# A helical minibinder for a DUF4160 protein

A tryptophan in a loop is the most distinctive residue of our site, on a DUF4160 domain-containing protein from Pseudomonadota. Nothing here was measured: every structure and every effect on binding was predicted.

The target: MVTTARFDDVRVVIYSNDHRPCHVHVMNWEHEAVFHLRCPEGPPQLRINYGFTYRRLKLLCALLTEDLAYQCQQWKEIHGDFD

The starting minibinder, 94 residues long: SLIRFVLRELPRALARAAKSNPRYRALAKEVGNTYLDIVEEYLTKNGLDDDDDPEVIDRAIAVIEAKLIERFPKMADFLRRVFAPFERAWERLR

Co-folded model of the target and the binder:
């Protein structure tokens, strides 16, 4: 597993043995969400939510959008391709 | 798989159990954050990717449990109870 970013109280994680398409897990001690990054262009799209509020998900999506190039680069370094 | 147990199922069970226990509710966030730090350190130091080998999974879960109990020794019985189903769950994958 690779922690690619930390925002607020969450960490953004890419798992080494995960399946395509390109995505990240955003988690804290209590909640998790999965965003399809839609690399290279985005925008990131919420795929699964485990407990985050709508307002938190909007903020997380905006932060991932701002960091998209780095997140897509990290995915590609780990998995080789986006799809 | 190792990642599913230690980064998805176990942390959720820990968070639910800690929040629902009046004795430990106030510590739930601290314990959960410490758990995630322990898992991240363990996987990184051992160079572990996800894995389906029952022995790898069992060793990782046992080490993570021991390290968490080391940090919160007064919660040892509670933590053992939270971890117990996961020691038995992966046995069914054989």
């Amino acid at each position: 597993m690779v922690t690619t970013a930390r925002f607020d109280d969450v960490r953004v994680v890419i798992y080494s043995n995960d399946h395509r398409p390109c995505h990240v897990h955003v988690m804290n001690w209590e909640h998790e969400a999965v965003f399809h990054l839609r690399c290279p262009e985005g925008p990131p799209q919420l795929r699964i939510n485990y407990g985050f509020t709508y307002r938190r998900l909007k903020l997380l999506c905006a932060l991932l959008t701002e960091d998209l190039a780095y997140q897509c680069q990290q995915w590609k370094e780990i998995h080789g391709d986006f799809d | 798989s190792l990642i599913r147990f230690v980064l998805r199922e176990l942390p959720r069970a820990l968070a639910r159990a800690a929040k629902s226990n009046p004795r430990y509710r106030a510590l739930a966030k601290e314990v959960g954050n410490t758990y995630l730090d322990i898992v991240e350190e363990y996987l990184t130091k051992n160079g572990l990717d996800d894995d389906d080998d029952p022995e790898v999974i069992d060793r990782a879960i046992a080490v993570i449990e021991a390290k968490l109990i080391e940090r919160f020794p007064k919660m040892a019985d509670f933590l053992r109870r939270v971890f117990a189903p996961f020691e038995r769950a992966w046995e069914r994958l054989r």

Each mutant was compared with the template, meaning the best binder so far, and its mutations were carried forward only where I say so.

## Lys19→Leu and Glu40→Lys

Lys19, on helix 1, formed a salt bridge with target Glu30. Glu40, on helix 2, paired with target Arg6 and Arg11, hydrogen-bonded to Thr3 and touched Met1. The prediction: a worse binder. No reliable pose emerged, plausibly because the salt bridges were removed and a positive charge would face arginines.

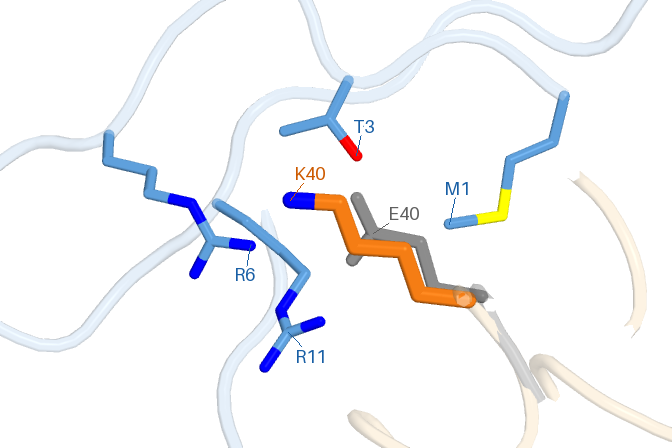
Glu40→Lys overlaid on the template's pose, old side chain gray and new orange, with target Met1, Thr3, Arg6 and Arg11 in blue. Each close-up shows one of several predicted models, with close polar atoms joined by dashes; the description keeps to bonds found in a majority of the models.

## Ile3→Leu and Asp49→Thr

Ile3, on helix 1, rested against target Tyr15, while Asp49, in a loop, hydrogen-bonded to target Ser16. Set against the template, predicted binding was about the same. Both contacts faded, but binder Arg4 picked up target Tyr15 and Asp18, perhaps compensating.

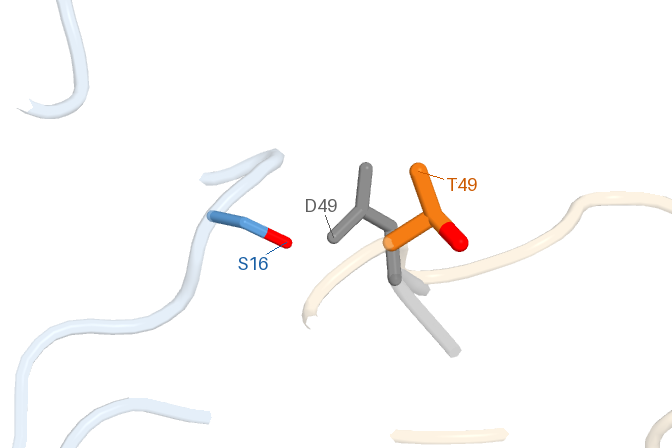
Asp49→Thr beside target Ser16.

## Ala15→Leu, Leu36→Tyr and Glu40→Pro

Ala15, on helix 1, touched target Trp29; Leu36, on helix 2, lay against target Arg11; Glu40 held the target's arginines. The computed effect was unfavorable, and the pose uncertain. Proline may have disturbed the helix, or the larger side chains crowded the interface.

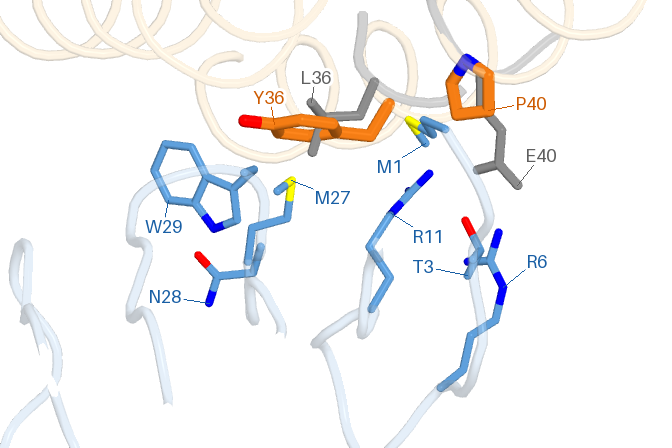
Glu40→Pro and Leu36→Tyr overlaid on the template's pose, near target Arg6, Arg11 and Trp29.

## Leu7→Val, Asp37→Glu and Glu40→Ala

Leu7, on helix 1, contacted target Met1 and Tyr15, and Asp37 shared target Arg11 with Glu40. Predicted binding afterward: reduced, tentatively. No convincing complex formed. Alanine cannot make glutamate's polar contacts, though the other mutations may have contributed.

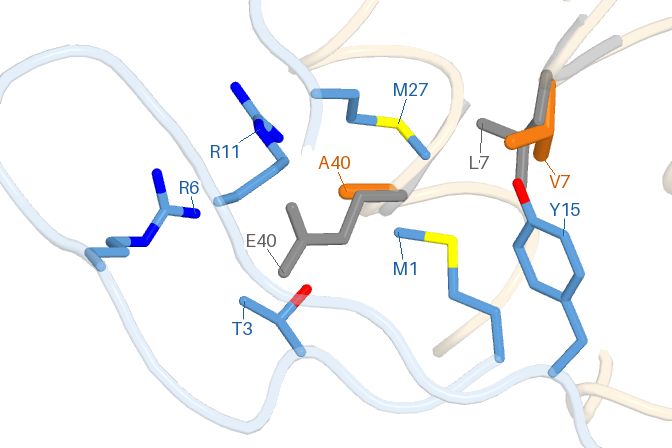
Glu40→Ala and Leu7→Val overlaid on the template's pose, near target Met1, Arg11 and Tyr15.

## Pro11→Gly and Ala62→Asp

Pro11, within helix 1, grazed target Trp29; Ala62, on helix 3, had no lasting target contact. In the modelled complex, this mutant bound more favorably and became the template.

Neither position gained a partner. Elsewhere, binder Leu36 reached target Trp29, and binder Arg4 engaged target Asp18 and Tyr15, while binder Ile3 and Leu7 left that tyrosine. Removing proline perhaps let helix 1 settle differently, but the contacts offered no clear explanation.

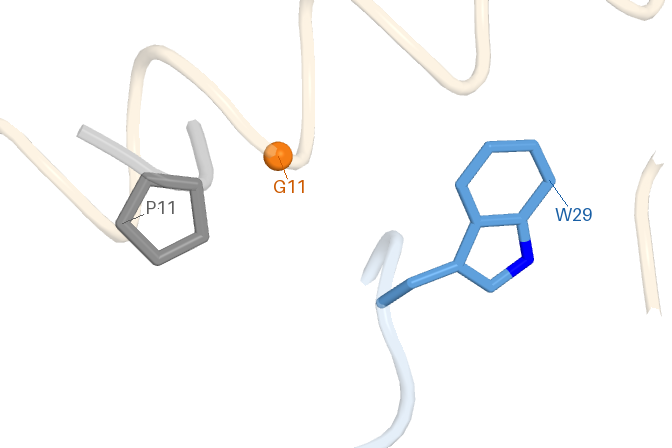
Pro11→Gly beside target Trp29.

## Leu14→Val and Leu36→Phe

Leu14, on helix 1, touched target Trp29, and Leu36 sat against target Arg11, Asn28 and Trp29. The prediction: a far worse binder. It found no dependable placement; valine may have been too short, or phenylalanine too broad.

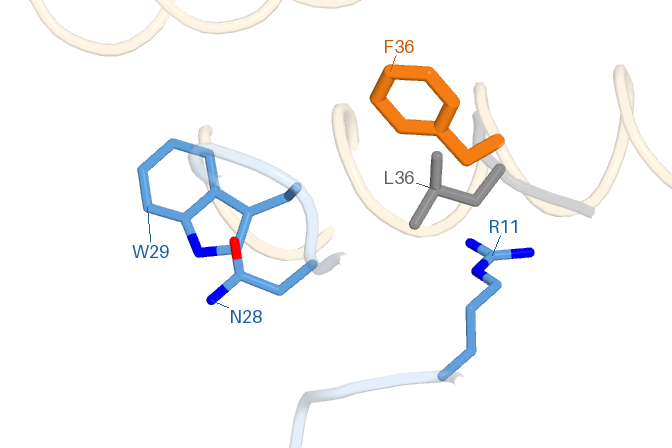
Leu36→Phe with target Arg11, Asn28 and Trp29.

## Arg4→Met, Leu36→Gln and Asp49→Val

Arg4, on helix 1, paired with target Asp18; Leu36 adjoined target Trp29; Asp49 hydrogen-bonded to the backbone of target Met1 and Ser16. Against the template, computed binding was far inferior. The pose was unresolved, possibly because polar anchors had turned greasy while a greasy contact had turned polar.

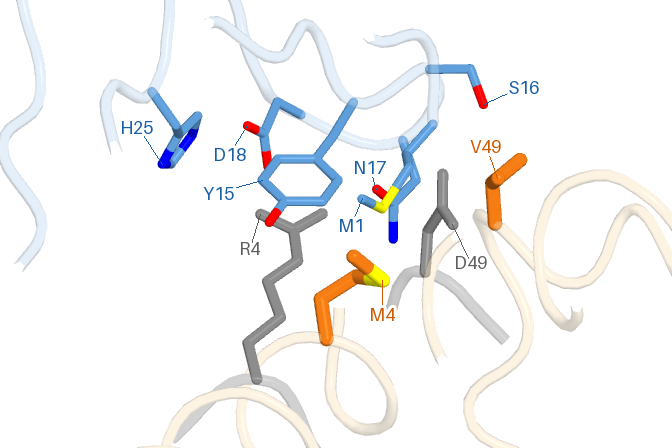
Asp49→Val and Arg4→Met with target Met1, Tyr15, Ser16 and Asp18.

## Arg4→His, Lys19→Arg and Lys29→Met

Arg4 contacted target Tyr15 and Asp18, Lys19 paired with target Glu30, and Lys29, on helix 2, brushed target Asp9 and Trp29. The predicted effect was essentially null. His4 kept the tyrosine, Arg19 kept its salt bridge, and Met29 leaned on the tryptophan. That packing, with a salt bridge from binder Arg12 to target Glu32, may have offset losing Asp18.

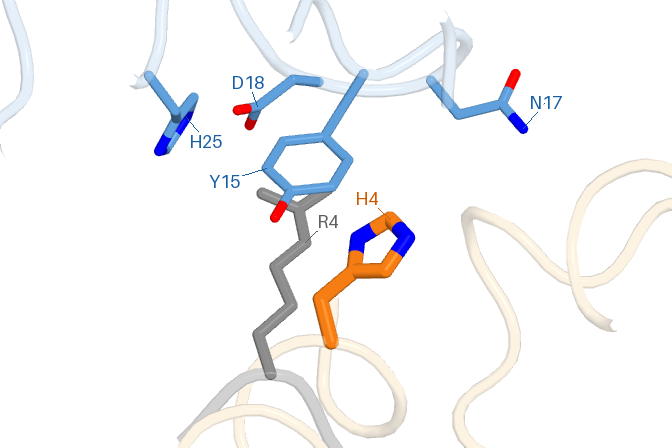
Arg4→His with target Tyr15, Asn17 and Asp18.

## Asn33→Asp, Glu40→Gln and Thr44→Gly

Along helix 2, Asn33 and Glu40 held target Arg11, and Thr44 hydrogen-bonded to the backbone of target Met1. Modelled binding afterward: unchanged, tentatively. Asp33 and Gly44 made only faint contact, but Gln40 hydrogen-bonded to target Thr3 and Arg11. This suggested that hydrogen bonding mattered more there than charge.

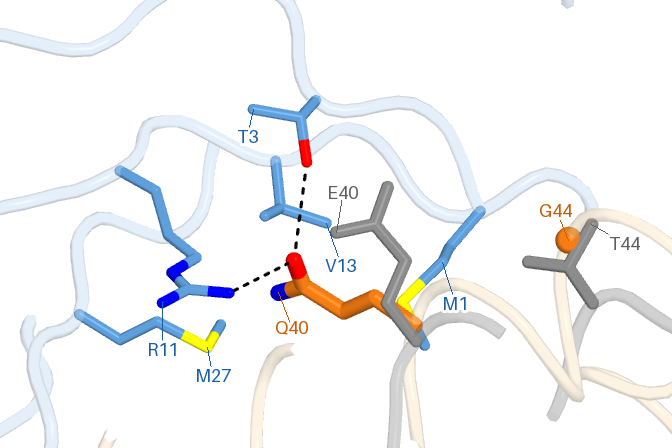
Glu40→Gln and Thr44→Gly with target Met1, Thr3 and Arg11.

## Arg4→Tyr, Leu36→Phe and Asp50→Met

Arg4 met target Tyr15 and Asp18, Leu36 lay between target Arg11 and Trp29, and loop residue Asp50 skimmed target Asn17. This mutant was predicted to bind less favorably than the template. With no trustworthy pose, the ring at position 36 was again a suspect, though never tested alone.

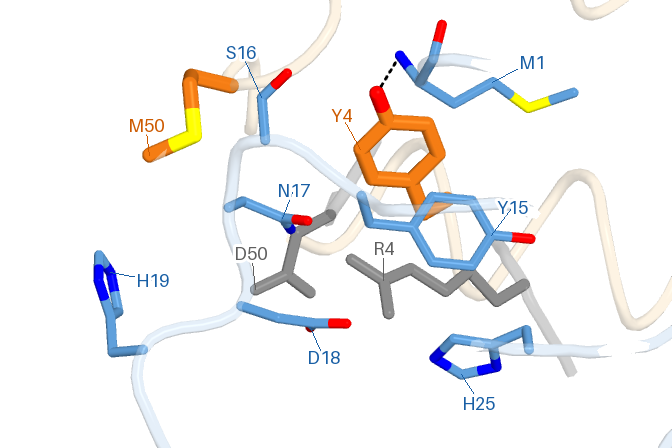
Arg4→Tyr and Asp50→Met with target Tyr15, Asn17 and Asp18.

## Arg12→Met and Leu36→Glu

Arg12, on helix 1, lay against target Glu30, and Leu36 against target Arg11, Asn28 and Trp29. The prediction: a much worse binder, with no settled pose. Despite the nearby arginine, burying a carboxylate in leucine's place was probably costly.

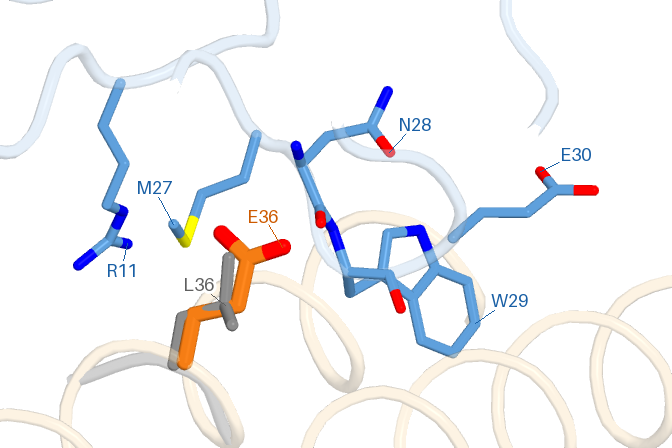
Leu36→Glu overlaid on the template's pose, near target Arg11, Asn28 and Trp29.

## Arg8→Ala and Ala15→Leu

Arg8, on helix 1, paired with target Glu32 and touched Tyr50; Ala15 nestled against target Trp29 and Glu30. Compared with the template, predicted binding was greatly inferior. The complex was poorly defined, which could reflect the lost salt bridge, crowding by leucine, or both.

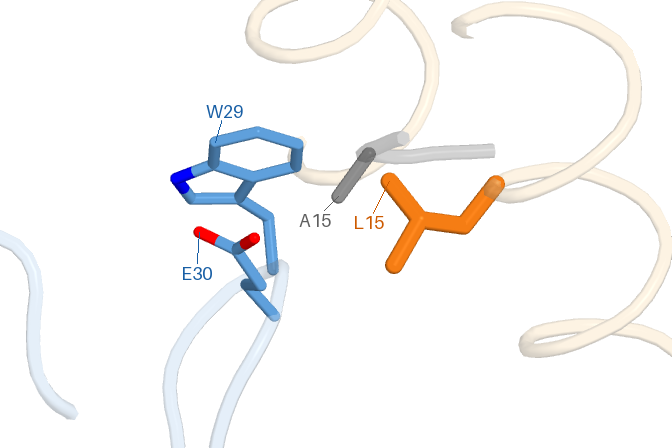
Ala15→Leu with target Trp29 and Glu30.

## Arg4→Gln and Lys29→Arg

Arg4 still engaged target Tyr15 and Asp18, while Lys29 scarcely reached target Asp9 and Trp29. The computed effect was strongly favorable, and this mutant became the template.

Gln4 kept the tyrosine and hydrogen-bonded to target Asn17 and Asp18, while Arg29 lay against the tryptophan. Binder Arg8 and Arg12 also gained hydrogen bonds to target Tyr50. An amide, both donor and acceptor, may have suited that polar loop, but the two mutations' effects could not be separated.

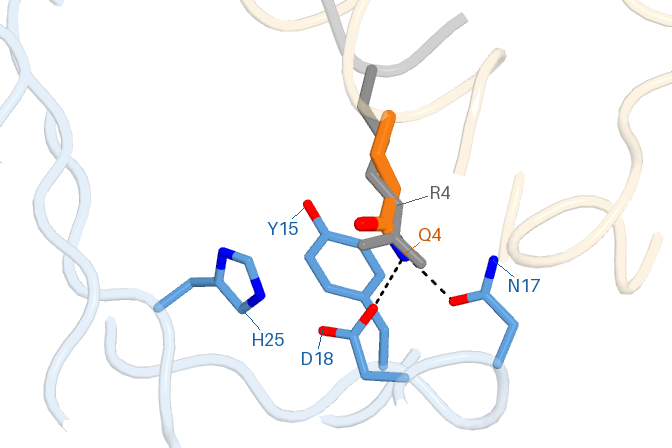
Arg4→Gln with target Tyr15, Asn17 and Asp18.

## Ser1→Asn, Glu40→Ile and Asp49→Gln

Ser1, at the binder's tip, hydrogen-bonded to target Asn17; Glu40 held target Thr3, Arg6 and Arg11; Asp49 held target Met1 and Ser16. Predicted binding afterward: sharply reduced. Ile40 merely rested against target Met1 and Arg11, and Asn1 and Gln49 only grazed Asn17. The missing polar bonds were the likely cause.

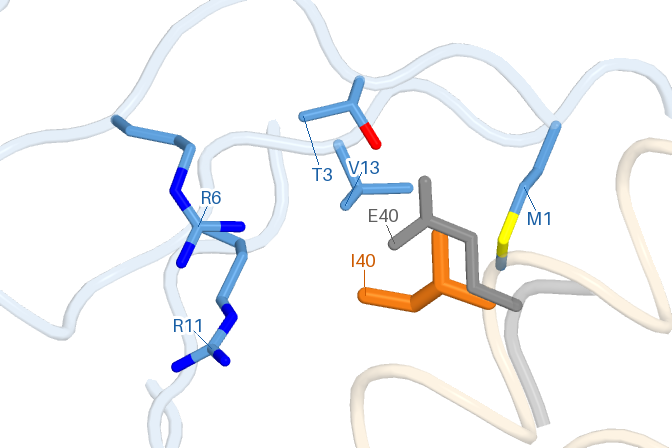
Glu40→Ile with target Met1, Thr3, Arg6 and Arg11.

## Ala28→Asp, Val31→Leu and Leu79→Trp

Ala28, on helix 2, touched target Trp29; neither nearby Val31 nor Leu79, on helix 4, consistently reached the target. In the modelled complex, this mutant bound more favorably and became the template.

Asp28 hydrogen-bonded to target Trp29 and Leu31 pressed against it, as did binder Leu14 and Ala18, while Trp79 only brushed it. Enclosing the ring more fully probably outweighed the contacts lost at target Tyr50.

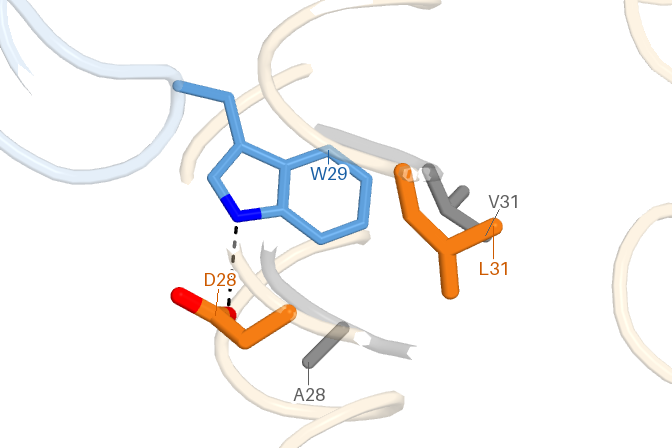
Ala28→Asp and Val31→Leu around target Trp29, with the old binder overlaid on the new pose.

## Ala18→Val and Phe78→Leu

Ala18, on helix 1, adjoined target Trp29; Phe78, on helix 4, had no regular target partner. The prediction: a far worse binder, without a credible pose. Valine may have crowded the tryptophan, or losing phenylalanine may have loosened the binder's fold.

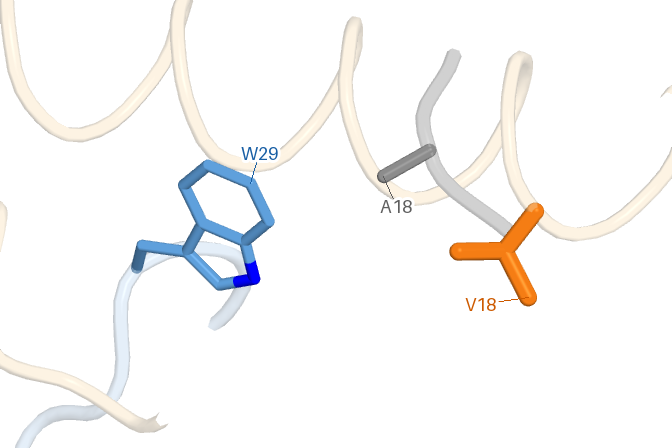
Ala18→Val overlaid on the template's pose, beside target Trp29.

## What the predictions favored

The best design carried Arg4→Gln, Pro11→Gly, Ala28→Asp, Lys29→Arg, Val31→Leu, Ala62→Asp and Leu79→Trp. It was predicted to bind far better than the start, through a confidently modelled interface.

Its sequence: SLIQFVLRELGRALARAAKSNPRYRALDRELGNTYLDIVEEYLTKNGLDDDDDPEVIDRAIDVIEAKLIERFPKMADFWRRVFAPFERAWERLR

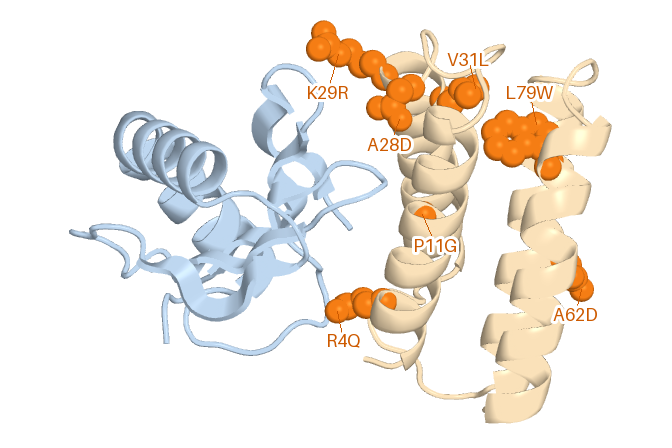
The final complex, target pale blue and binder pale orange, with side chains changed from the start as orange spheres.

So what did this target want? Mutations always came in groups, so these lessons remain inferences. Above all, the predictions favored a snug pocket for target Trp29: binder Leu14, Leu31, Tyr35 and Leu36 as walls, small alanines at 15 and 18, and Asp28 as a hydrogen-bond partner.

Around that pocket, they favored matched polar groups. Binder Arg8 and a positive residue at 19 answered target Glu32 and Glu30, while binder Asp37 and glutamate or glutamine at 40 met target Arg11. Binder Gln4 lay against target Tyr15, and binder Asp49 held target Met1 and Ser16, although threonine was tolerated there early on.

The predictions argued against enlarging binder positions 15 or 18, trimming Arg8 or Leu14, putting aromatic or polar side chains at 36, and putting nonpolar or positive ones at 40.